Student: The target is a phosphoribosyltransferase domain-containing protein, with this sequence: MPMRLISLGEYEGALRRIILAAKHDRANRLQEWLVQAGVSLAQGWMTHRAVVDVPLAGNPLLIVPVPSQWTRAWRGLMVTPHIARGFASHLDREGVDVMVAPVLTKAWGSTQAGKSGVERRAHSSSVGALVELRGAQCILVDDVVTTGATMLACRKTVEYAGGQCFVGVALADVHNCHPLK

The starting minibinder is: MKYKVTTESFYVDDEDVDETVRAFYRALAKALADDDDFTEEEIEEMAEQQKKFRRFRFKEYEEVD

Co-folded model of the target and the binder:
């Protein structure tokens, strides 16, 4: 089954500037904006027939932030938790059984992976799962998707942990069809 | 592993999106009101672009083994 991505626009112009501001030193000031972006993405997801086919009966839908750099996490400059919160809150208002589940983390090599616990669930990618996800349906949340490599690695990590991941949402994506001129 | 990537846009024709678009503008203006890195002209330009958030981009990544 293909991996699917919904975004608000291309990573350019004003959208690029807002995202950069949020990632560097404006996260607290842009918190409400990021939540509204999550709401908007949830509205888009709920109307797109290709991505609404996920059965939700009996199990909560997991809204999973894509891991960020550890240095940004400790400085409180993370944007994805706010997006995930907005996304999940809209689905909850619409009657979907949903929760935000930060179950993915940056994976380290086996020689340096001491306290994170991710090696037993890690594969050759830079992403690991903190828990088993048996039967869980996951939607990934990221700020910007470029090649899709991180998103696809997160999907593989979710699948290795026993879950399913066919949908991601992001503030922006990068157009990959530009010829090298 | 190789992937075929397709890109398209889709449009949400829903009155509830009008409220979301207005909330985007208010949140942006509030967040950047005292920001020396952004002029009022730039804030207005960003607000105008946010009216386009009724149209979403959609990508599909299909493995082609």
């Amino acid at each position: 089954m293909p991996m699917r991505l919904i975004s608000l626009g291309e990573y350019e112009g004003a959208l690029r500037r807002i995202i950069l501001a949020a990632k560097h030193d404006r996260a607290n000031r842009l918190q409400e904006w990021l939540v509204q972006a999550g709401v908007s993405l949830a509205q888009g997801w709920m109307t797109h027939r290709a991505v609404v086919d996920v059965p939700l009966a009996g199990n909560p839908l997991l809204i999973v932030p894509v891991p960020s750099q550890w240095t940004r996490a400790w400085r409180g400059l993370m944007v994805t938790p706010h997006i995930a919160r907005g996304f999940a809150s809209h689905l909850d208002r619409e009657g979907v059984d949903v929760m935000v589940a930060p179950v993915l983390t940056k994976a380290w090599g086996s020689t340096q992976a001491g306290k994170s616990g991710v090696e037993r669930r890690a594969h050759s990618s830079s992403v690991g799962a903190l828990v088993e996800l048996r039967g869980a349906q996951c939607i990934l949340v990221d700020d910007v998707v470029t090649t899709g490599a991180t998103m696809l690695a997160c999907r593989k990590t979710v699948e290795y942990a026993g879950g399913q991941c066919f949908v991601g949402v992001a503030l922006a994506d990068v157009h990959n069809c530009h010829p090298l001129k | 592993m190789k992937y075929k990537v397709t890109t398209e846009s889709f449009y949400v024709d829903d009155e509830d999106v009008d409220e979301t678009v207005r909330a985007f503008y208010r949140a942006l203006a509030k967040a950047l009101a005292d920001d020396d890195d952004f002029t009022e002209e730039e804030i207005e330009e960003m607000a105008e672009q946010q009216k386009k958030f009724r149209r979403f981009r959609f990508k599909e990544y299909e493995e082609v083994d």

Tutor: Every structure and outcome here comes from computational prediction, and none has been confirmed by experiment.

Student: The first step changes the binder's Glu8 to Met and Arg57 to Lys. What happens?

Tutor: Predicted binding is greatly reduced, so the starting design remains the parent sequence. Arg57, on the binder's second strand, forms salt bridges with target Glu10 and Asp173. Lysine keeps the Glu10 bridge and the backbone pairing with target Ser7, but loses Asp173. On the first strand, Glu8 only grazes target His48, and methionine finds no lasting partner. The lost bridge is the likelier cause, though the mutations are not separated.

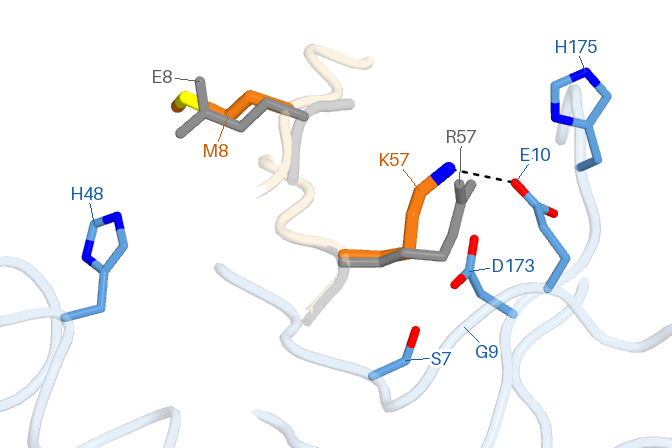
Arg57 to Lys and Glu8 to Met, with old side chains gray, new ones orange, and target residues including Glu10, His48 and Asp173 blue. Here and below, any dashes link polar atoms that lie close in one sampled model; the text follows the consensus of the predictions, so the two can differ.

Student: What about Ala31 to Ile, in the binder's first helix?

Tutor: It is predicted to weaken binding and is dropped. Alanine nestles against target Arg29 and Leu30, whereas isoleucine only brushes Arg29. Farther along the helix, binder Thr20 loses target Ser40 and Gln43. The branched side chain may be too bulky here, shifting how the helix sits.

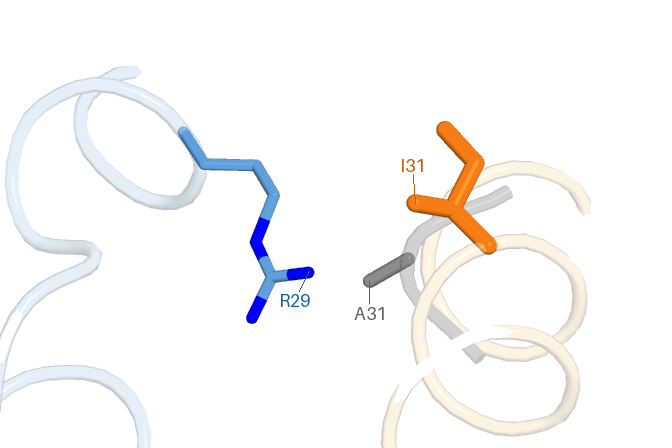
Ala31 to Ile near target Arg29, with the old binder overlaid on the new pose.

Student: And Phe58 to Leu, on the second strand?

Tutor: Predicted binding is essentially unchanged, and the parent sequence keeps Phe58. The ring lies against target Arg4 and His48, while leucine retains only His48. An aromatic ring therefore seems dispensable here.

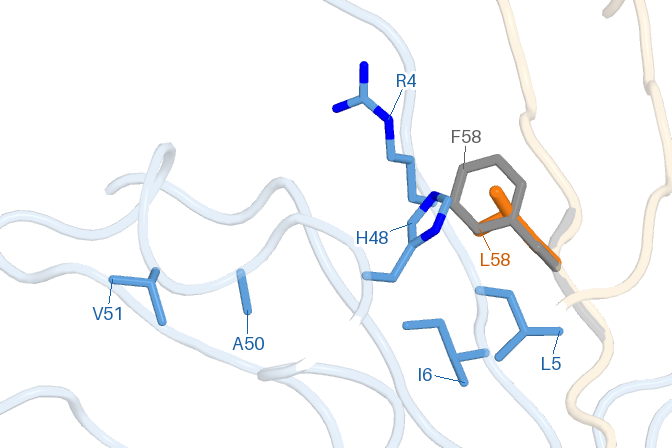
Phe58 to Leu among target residues including Arg4, His48 and Ala50.

Student: What does the neighboring Lys59 to Val do?

Tutor: It is predicted to strengthen binding, so Val59 enters the parent sequence. Lysine's salt bridge with target Asp173 and hydrogen bond to the target Val174 backbone disappear. Valine preserves backbone pairing and packing with target Leu5, and adds contact with target His175. Its branched shape favors strands, which may outweigh the lost polar contacts.

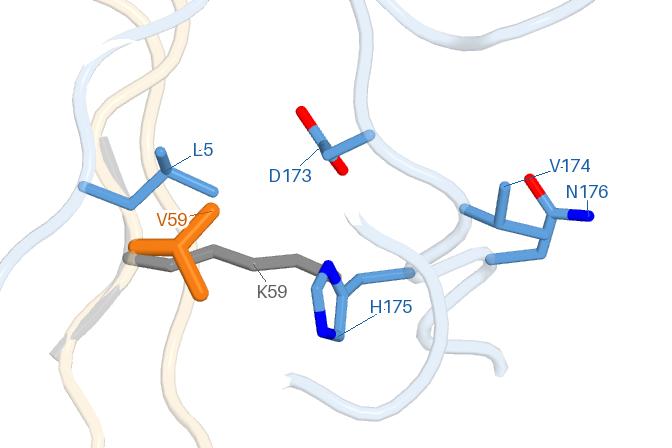
Lys59 to Val beside target Leu5, Asp173, Val174 and His175.

Student: How does Ala27 to Leu fare in the first helix?

Tutor: Predicted binding is improved, and Leu27 is carried forward. Alanine touches target Glu32 and Trp33, and leucine extends to Gln36 as well. Next door, binder Leu28 gains contact with target Ile18 and Trp33. Fuller nonpolar packing around the tryptophan plausibly compensates for contacts that the second helix loses with target Arg17 and Ile18.

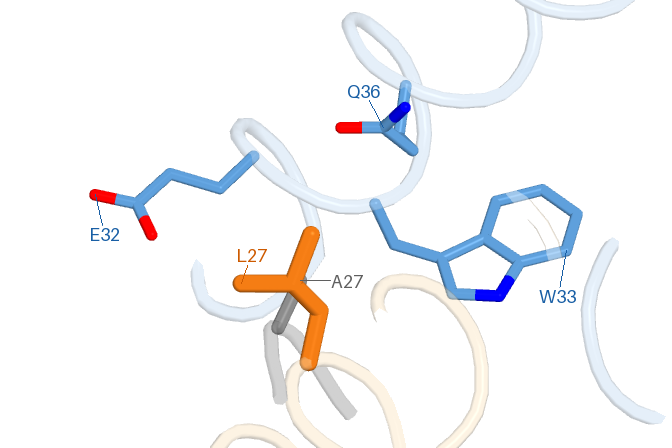
Ala27 to Leu with target Glu32, Trp33 and Gln36.

Student: Then what of Leu28 to Ala?

Tutor: That is predicted to weaken binding sharply, so Leu28 stays. Alanine still touches target Ile18 and Trp33, so the partners alone do not explain the loss. It probably buries less of their hydrophobic surface. Elsewhere on this helix, binder Asp16 loses its hydrogen bond with target Gln43.

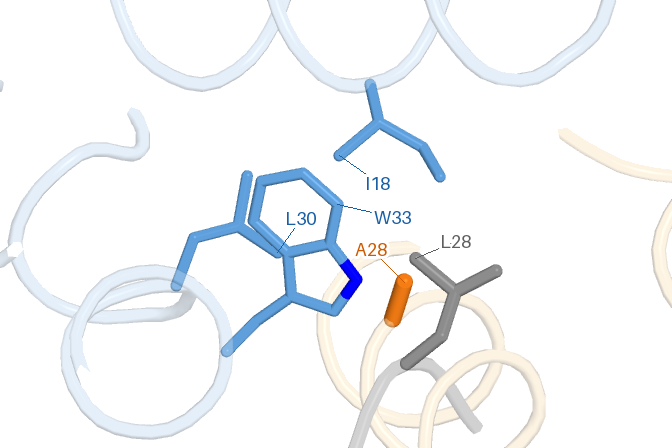
Leu28 to Ala with target Ile18, Leu30 and Trp33.

Student: The next step pairs Ala23 to Lys with Asp34 to Glu. What follows?

Tutor: Predicted binding is much reduced, and neither is kept. Position 23, in the first helix, rests against target Gln36 before and after. Position 34, in the following loop, skims target Arg29 either way. Binder Gln49 loses a hydrogen bond to the target Ala14 backbone, but the contacts offer no clear explanation for so large a drop.

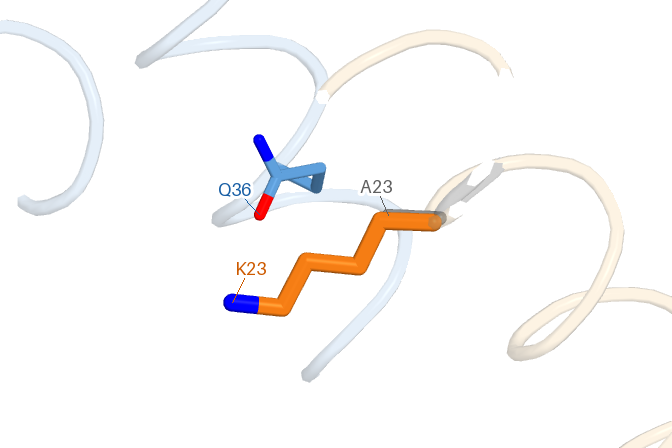
Ala23 to Lys beside target Gln36.

Student: What about Leu28 to Gln together with Arg57 to Gln?

Tutor: The pair is predicted to weaken binding greatly, and the parent sequence stands. Gln28 keeps target Trp33 but loses Ile18, putting a polar amide on a nonpolar patch. Gln57 still pairs with the target Ser7 backbone but, being neutral, cannot form salt bridges with target Glu10 and Asp173. Either loss could matter, and both echo earlier steps.

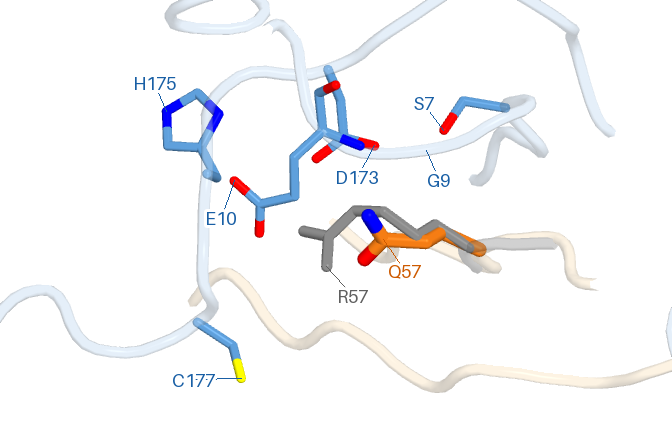
Arg57 to Gln among target residues including Ser7, Glu10 and Asp173.

Student: And Phe24 to Leu together with Gln49 to Val?

Tutor: Predicted binding is improved, and both join the parent sequence. In the first helix, Leu24 holds the ring's contacts with target Trp33, Gln36 and Ala37, giving up Ser40. In the second, Val49 stays against target Ala14 without glutamine's hydrogen bond, and binder Met46 regains target Ile18. Compact nonpolar side chains may let the helices settle better, but neither mutation can be credited alone.

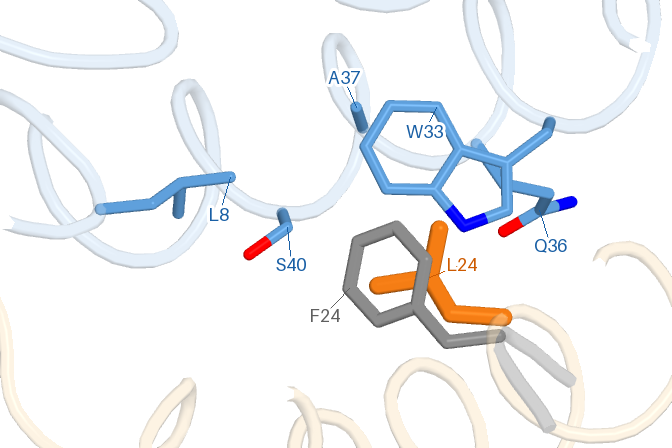
Phe24 to Leu with target Leu8, Trp33, Gln36, Ala37 and Ser40.

Student: What happens with Met46 to Ala, in the second helix?

Tutor: Predicted binding is reduced, so methionine stays. Its long, flexible side chain lies along target Arg17 and Ile18, while alanine reaches only Ile18. Binder Phe38 picks up contact with that arginine, apparently without making up the difference.

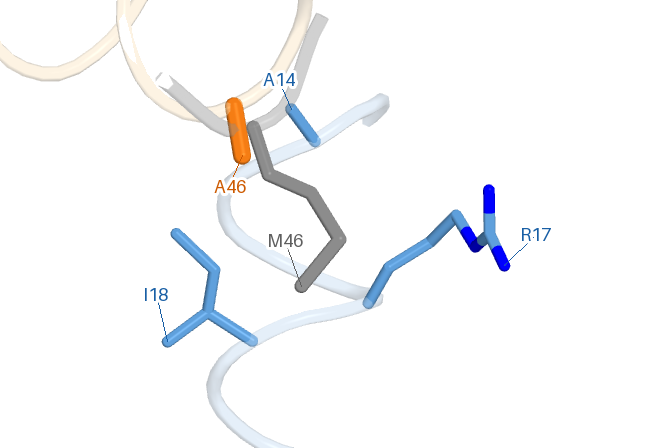
Met46 to Ala with target Ala14, Arg17 and Ile18.

Student: Back in the first helix, what does Ala31 to Gly do?

Tutor: It is predicted to weaken binding severely and is discarded. Without alanine's methyl group, steady contact with target Arg29 and Leu30 vanishes. Glycine also tends to destabilize helices. Taken with the isoleucine result, this suggests a site with room for a small side chain and a need for one.

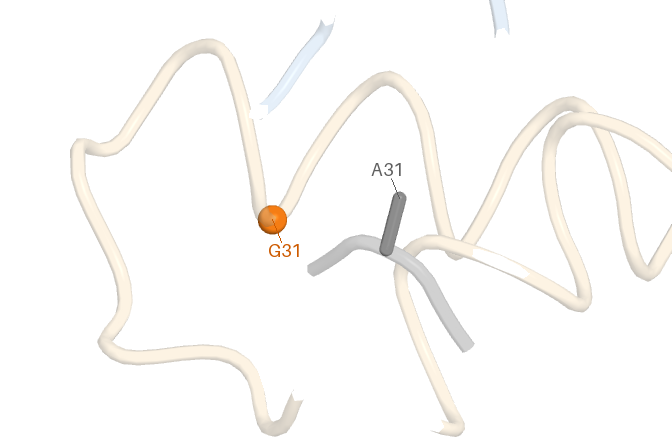
Ala31 to Gly, with the old binder overlaid on the new pose and no target residue near enough to draw.

Student: How about Asp35 to Ser, in the loop between the helices?

Tutor: Predicted binding is about the same, and Asp35 remains. In the starting design it forms salt bridges with target Arg26 and Arg29, but in the current parent sequence it has no persistent target contact, and neither does serine. There seems to be little left to lose here.

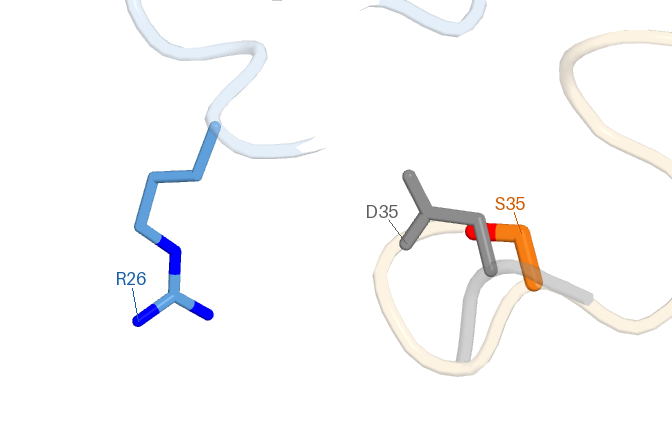
Asp35 to Ser near target Arg26.

Student: What is the effect of Leu24 to Arg?

Tutor: Predicted binding is strongly reduced, so Leu24 is retained. Arginine keeps leucine's contacts with target Trp33, Gln36 and Ala37, and even adds a hydrogen bond to Ser40, while binder Phe53 loses target Leu8. Partly burying a charge among nonpolar groups probably costs more than the hydrogen bond returns.

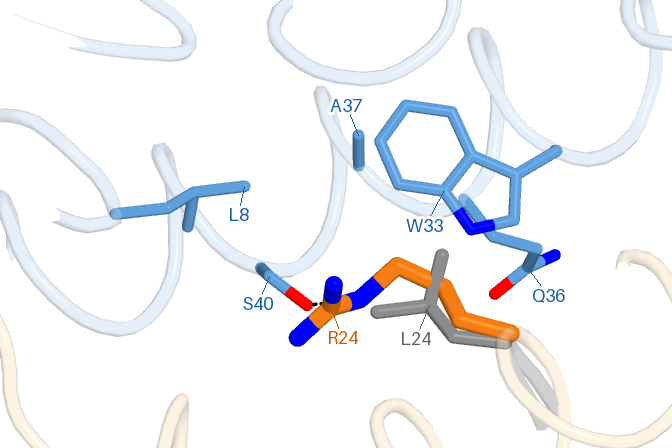
Leu24 to Arg with target Leu8, Trp33, Gln36, Ala37 and Ser40.

Student: And Ala31 to Asp?

Tutor: It is predicted to weaken binding by a wide margin, and alanine stays. Aspartate touches target Arg29 without forming a salt bridge, and alanine's contact with target Leu30 is gone. All three replacements at this position lose Leu30, which suggests that a snug nonpolar fit matters more than a nearby opposite charge.

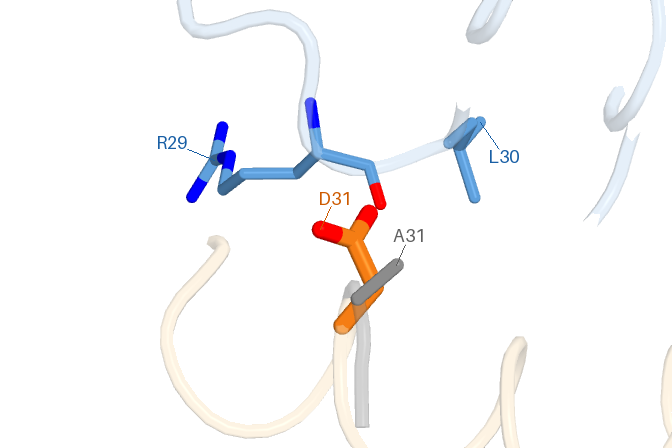
Ala31 to Asp beside target Arg29 and Leu30.

Student: What comes of Glu45 to Val, in the second helix?

Tutor: Predicted binding is reduced, and the parent sequence keeps Glu45. Glutamate forms a salt bridge with target Arg17, whereas valine makes only glancing contact with target Ala14 and Arg17. The mutation appears to surrender a charge pair for very little packing.

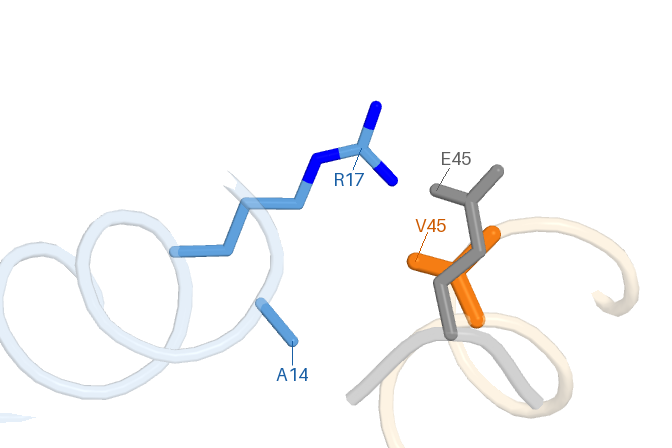
Glu45 to Val beside target Ala14 and Arg17.

Student: What about Lys2 to Pro combined with Met46 to Ser?

Tutor: Together they are predicted to weaken binding greatly, so neither is adopted. Position 2, near the binder's amino terminus, has no stable target contact with either residue. Small, polar Ser46 loses methionine's hold on target Arg17 and Ile18, and binder Leu28 and Gln50 both lose target Trp33. This agrees with the alanine result at 46, although proline could add a cost by altering the fold.

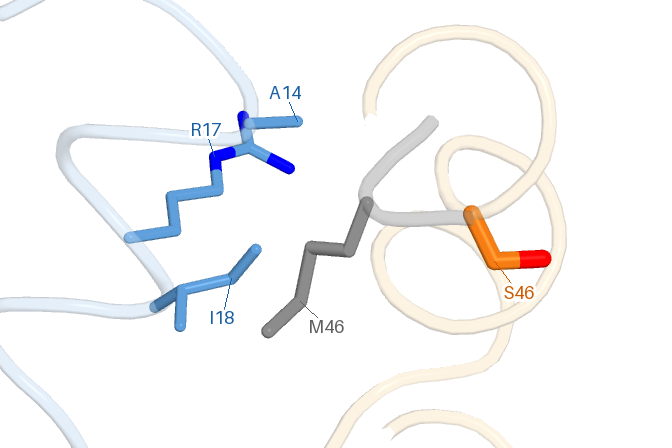
Met46 to Ser with target Ala14, Arg17 and Ile18.

Student: And Asp16 to Glu with Leu24 to Ala, both in the first helix?

Tutor: Predicted binding is sharply reduced, and both are set aside. Asp16 has a backbone hydrogen bond with target Gln43, while Glu16 lacks it and sits near the like charge of target Glu94. Ala24 scarcely reaches target Trp33 and Gln36 and loses Ala37. Lost packing and charge repulsion may both contribute.

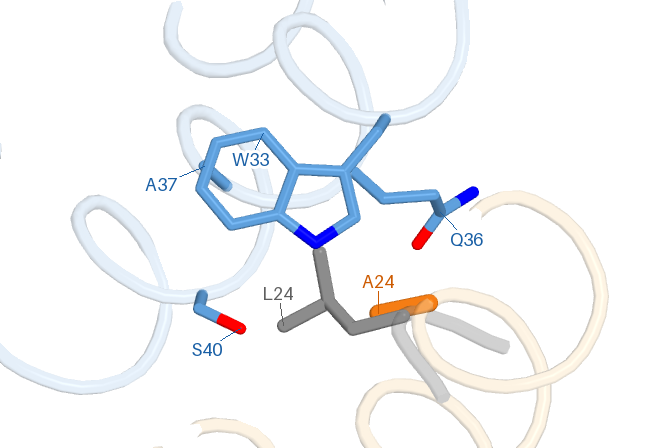
Leu24 to Ala with target Trp33, Gln36, Ala37 and Ser40.

Student: Which design comes out best overall?

Tutor: The one carrying Phe24 to Leu, Ala27 to Leu, Gln49 to Val and Lys59 to Val. Its predicted binding is greatly improved over the start, and its interface is modelled with confidence. Its sequence is: MKYKVTTESFYVDDEDVDETVRALYRLLAKALADDDDFTEEEIEEMAEVQKKFRRFRFVEYEEVD

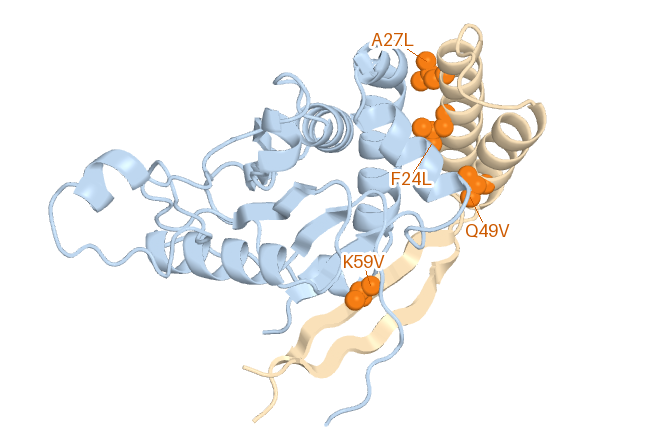
The whole final complex, with the target pale blue, the binder pale orange, and side chains that differ from the start as orange spheres.

Student: So what does this target want from a binder?

Tutor: The predictions favor closely fitted nonpolar side chains around target Trp33 and Ile18. On the binder's first helix, that means leucines at 24, 27 and 28, with alanine at 31 against target Arg29 and Leu30. On the second, they favor a long hydrophobic residue at 46 and glutamate at 45 to pair with target Arg17. Val49 fits against target Ala14, though its predicted benefit appears only together with Leu24.

The binder's second strand pairs its backbone with target Met3, Leu5 and Ser7. There the predictions favor valine at 59 and arginine at 57, which bridges target Glu10 and Asp173, although the evidence for arginine comes from paired mutations. Binder Phe10, Phe53, Phe56 and Tyr61 also line the modelled interface, but no step tests them. Position 35 tolerates serine, and 58 tolerates leucine.

The predictions disfavor shrinking the side chain at 28 or 46, putting arginine at 24, trading away the salt bridges at 45 and probably 57, and replacing Ala31 with a bulky residue, an acidic one or glycine.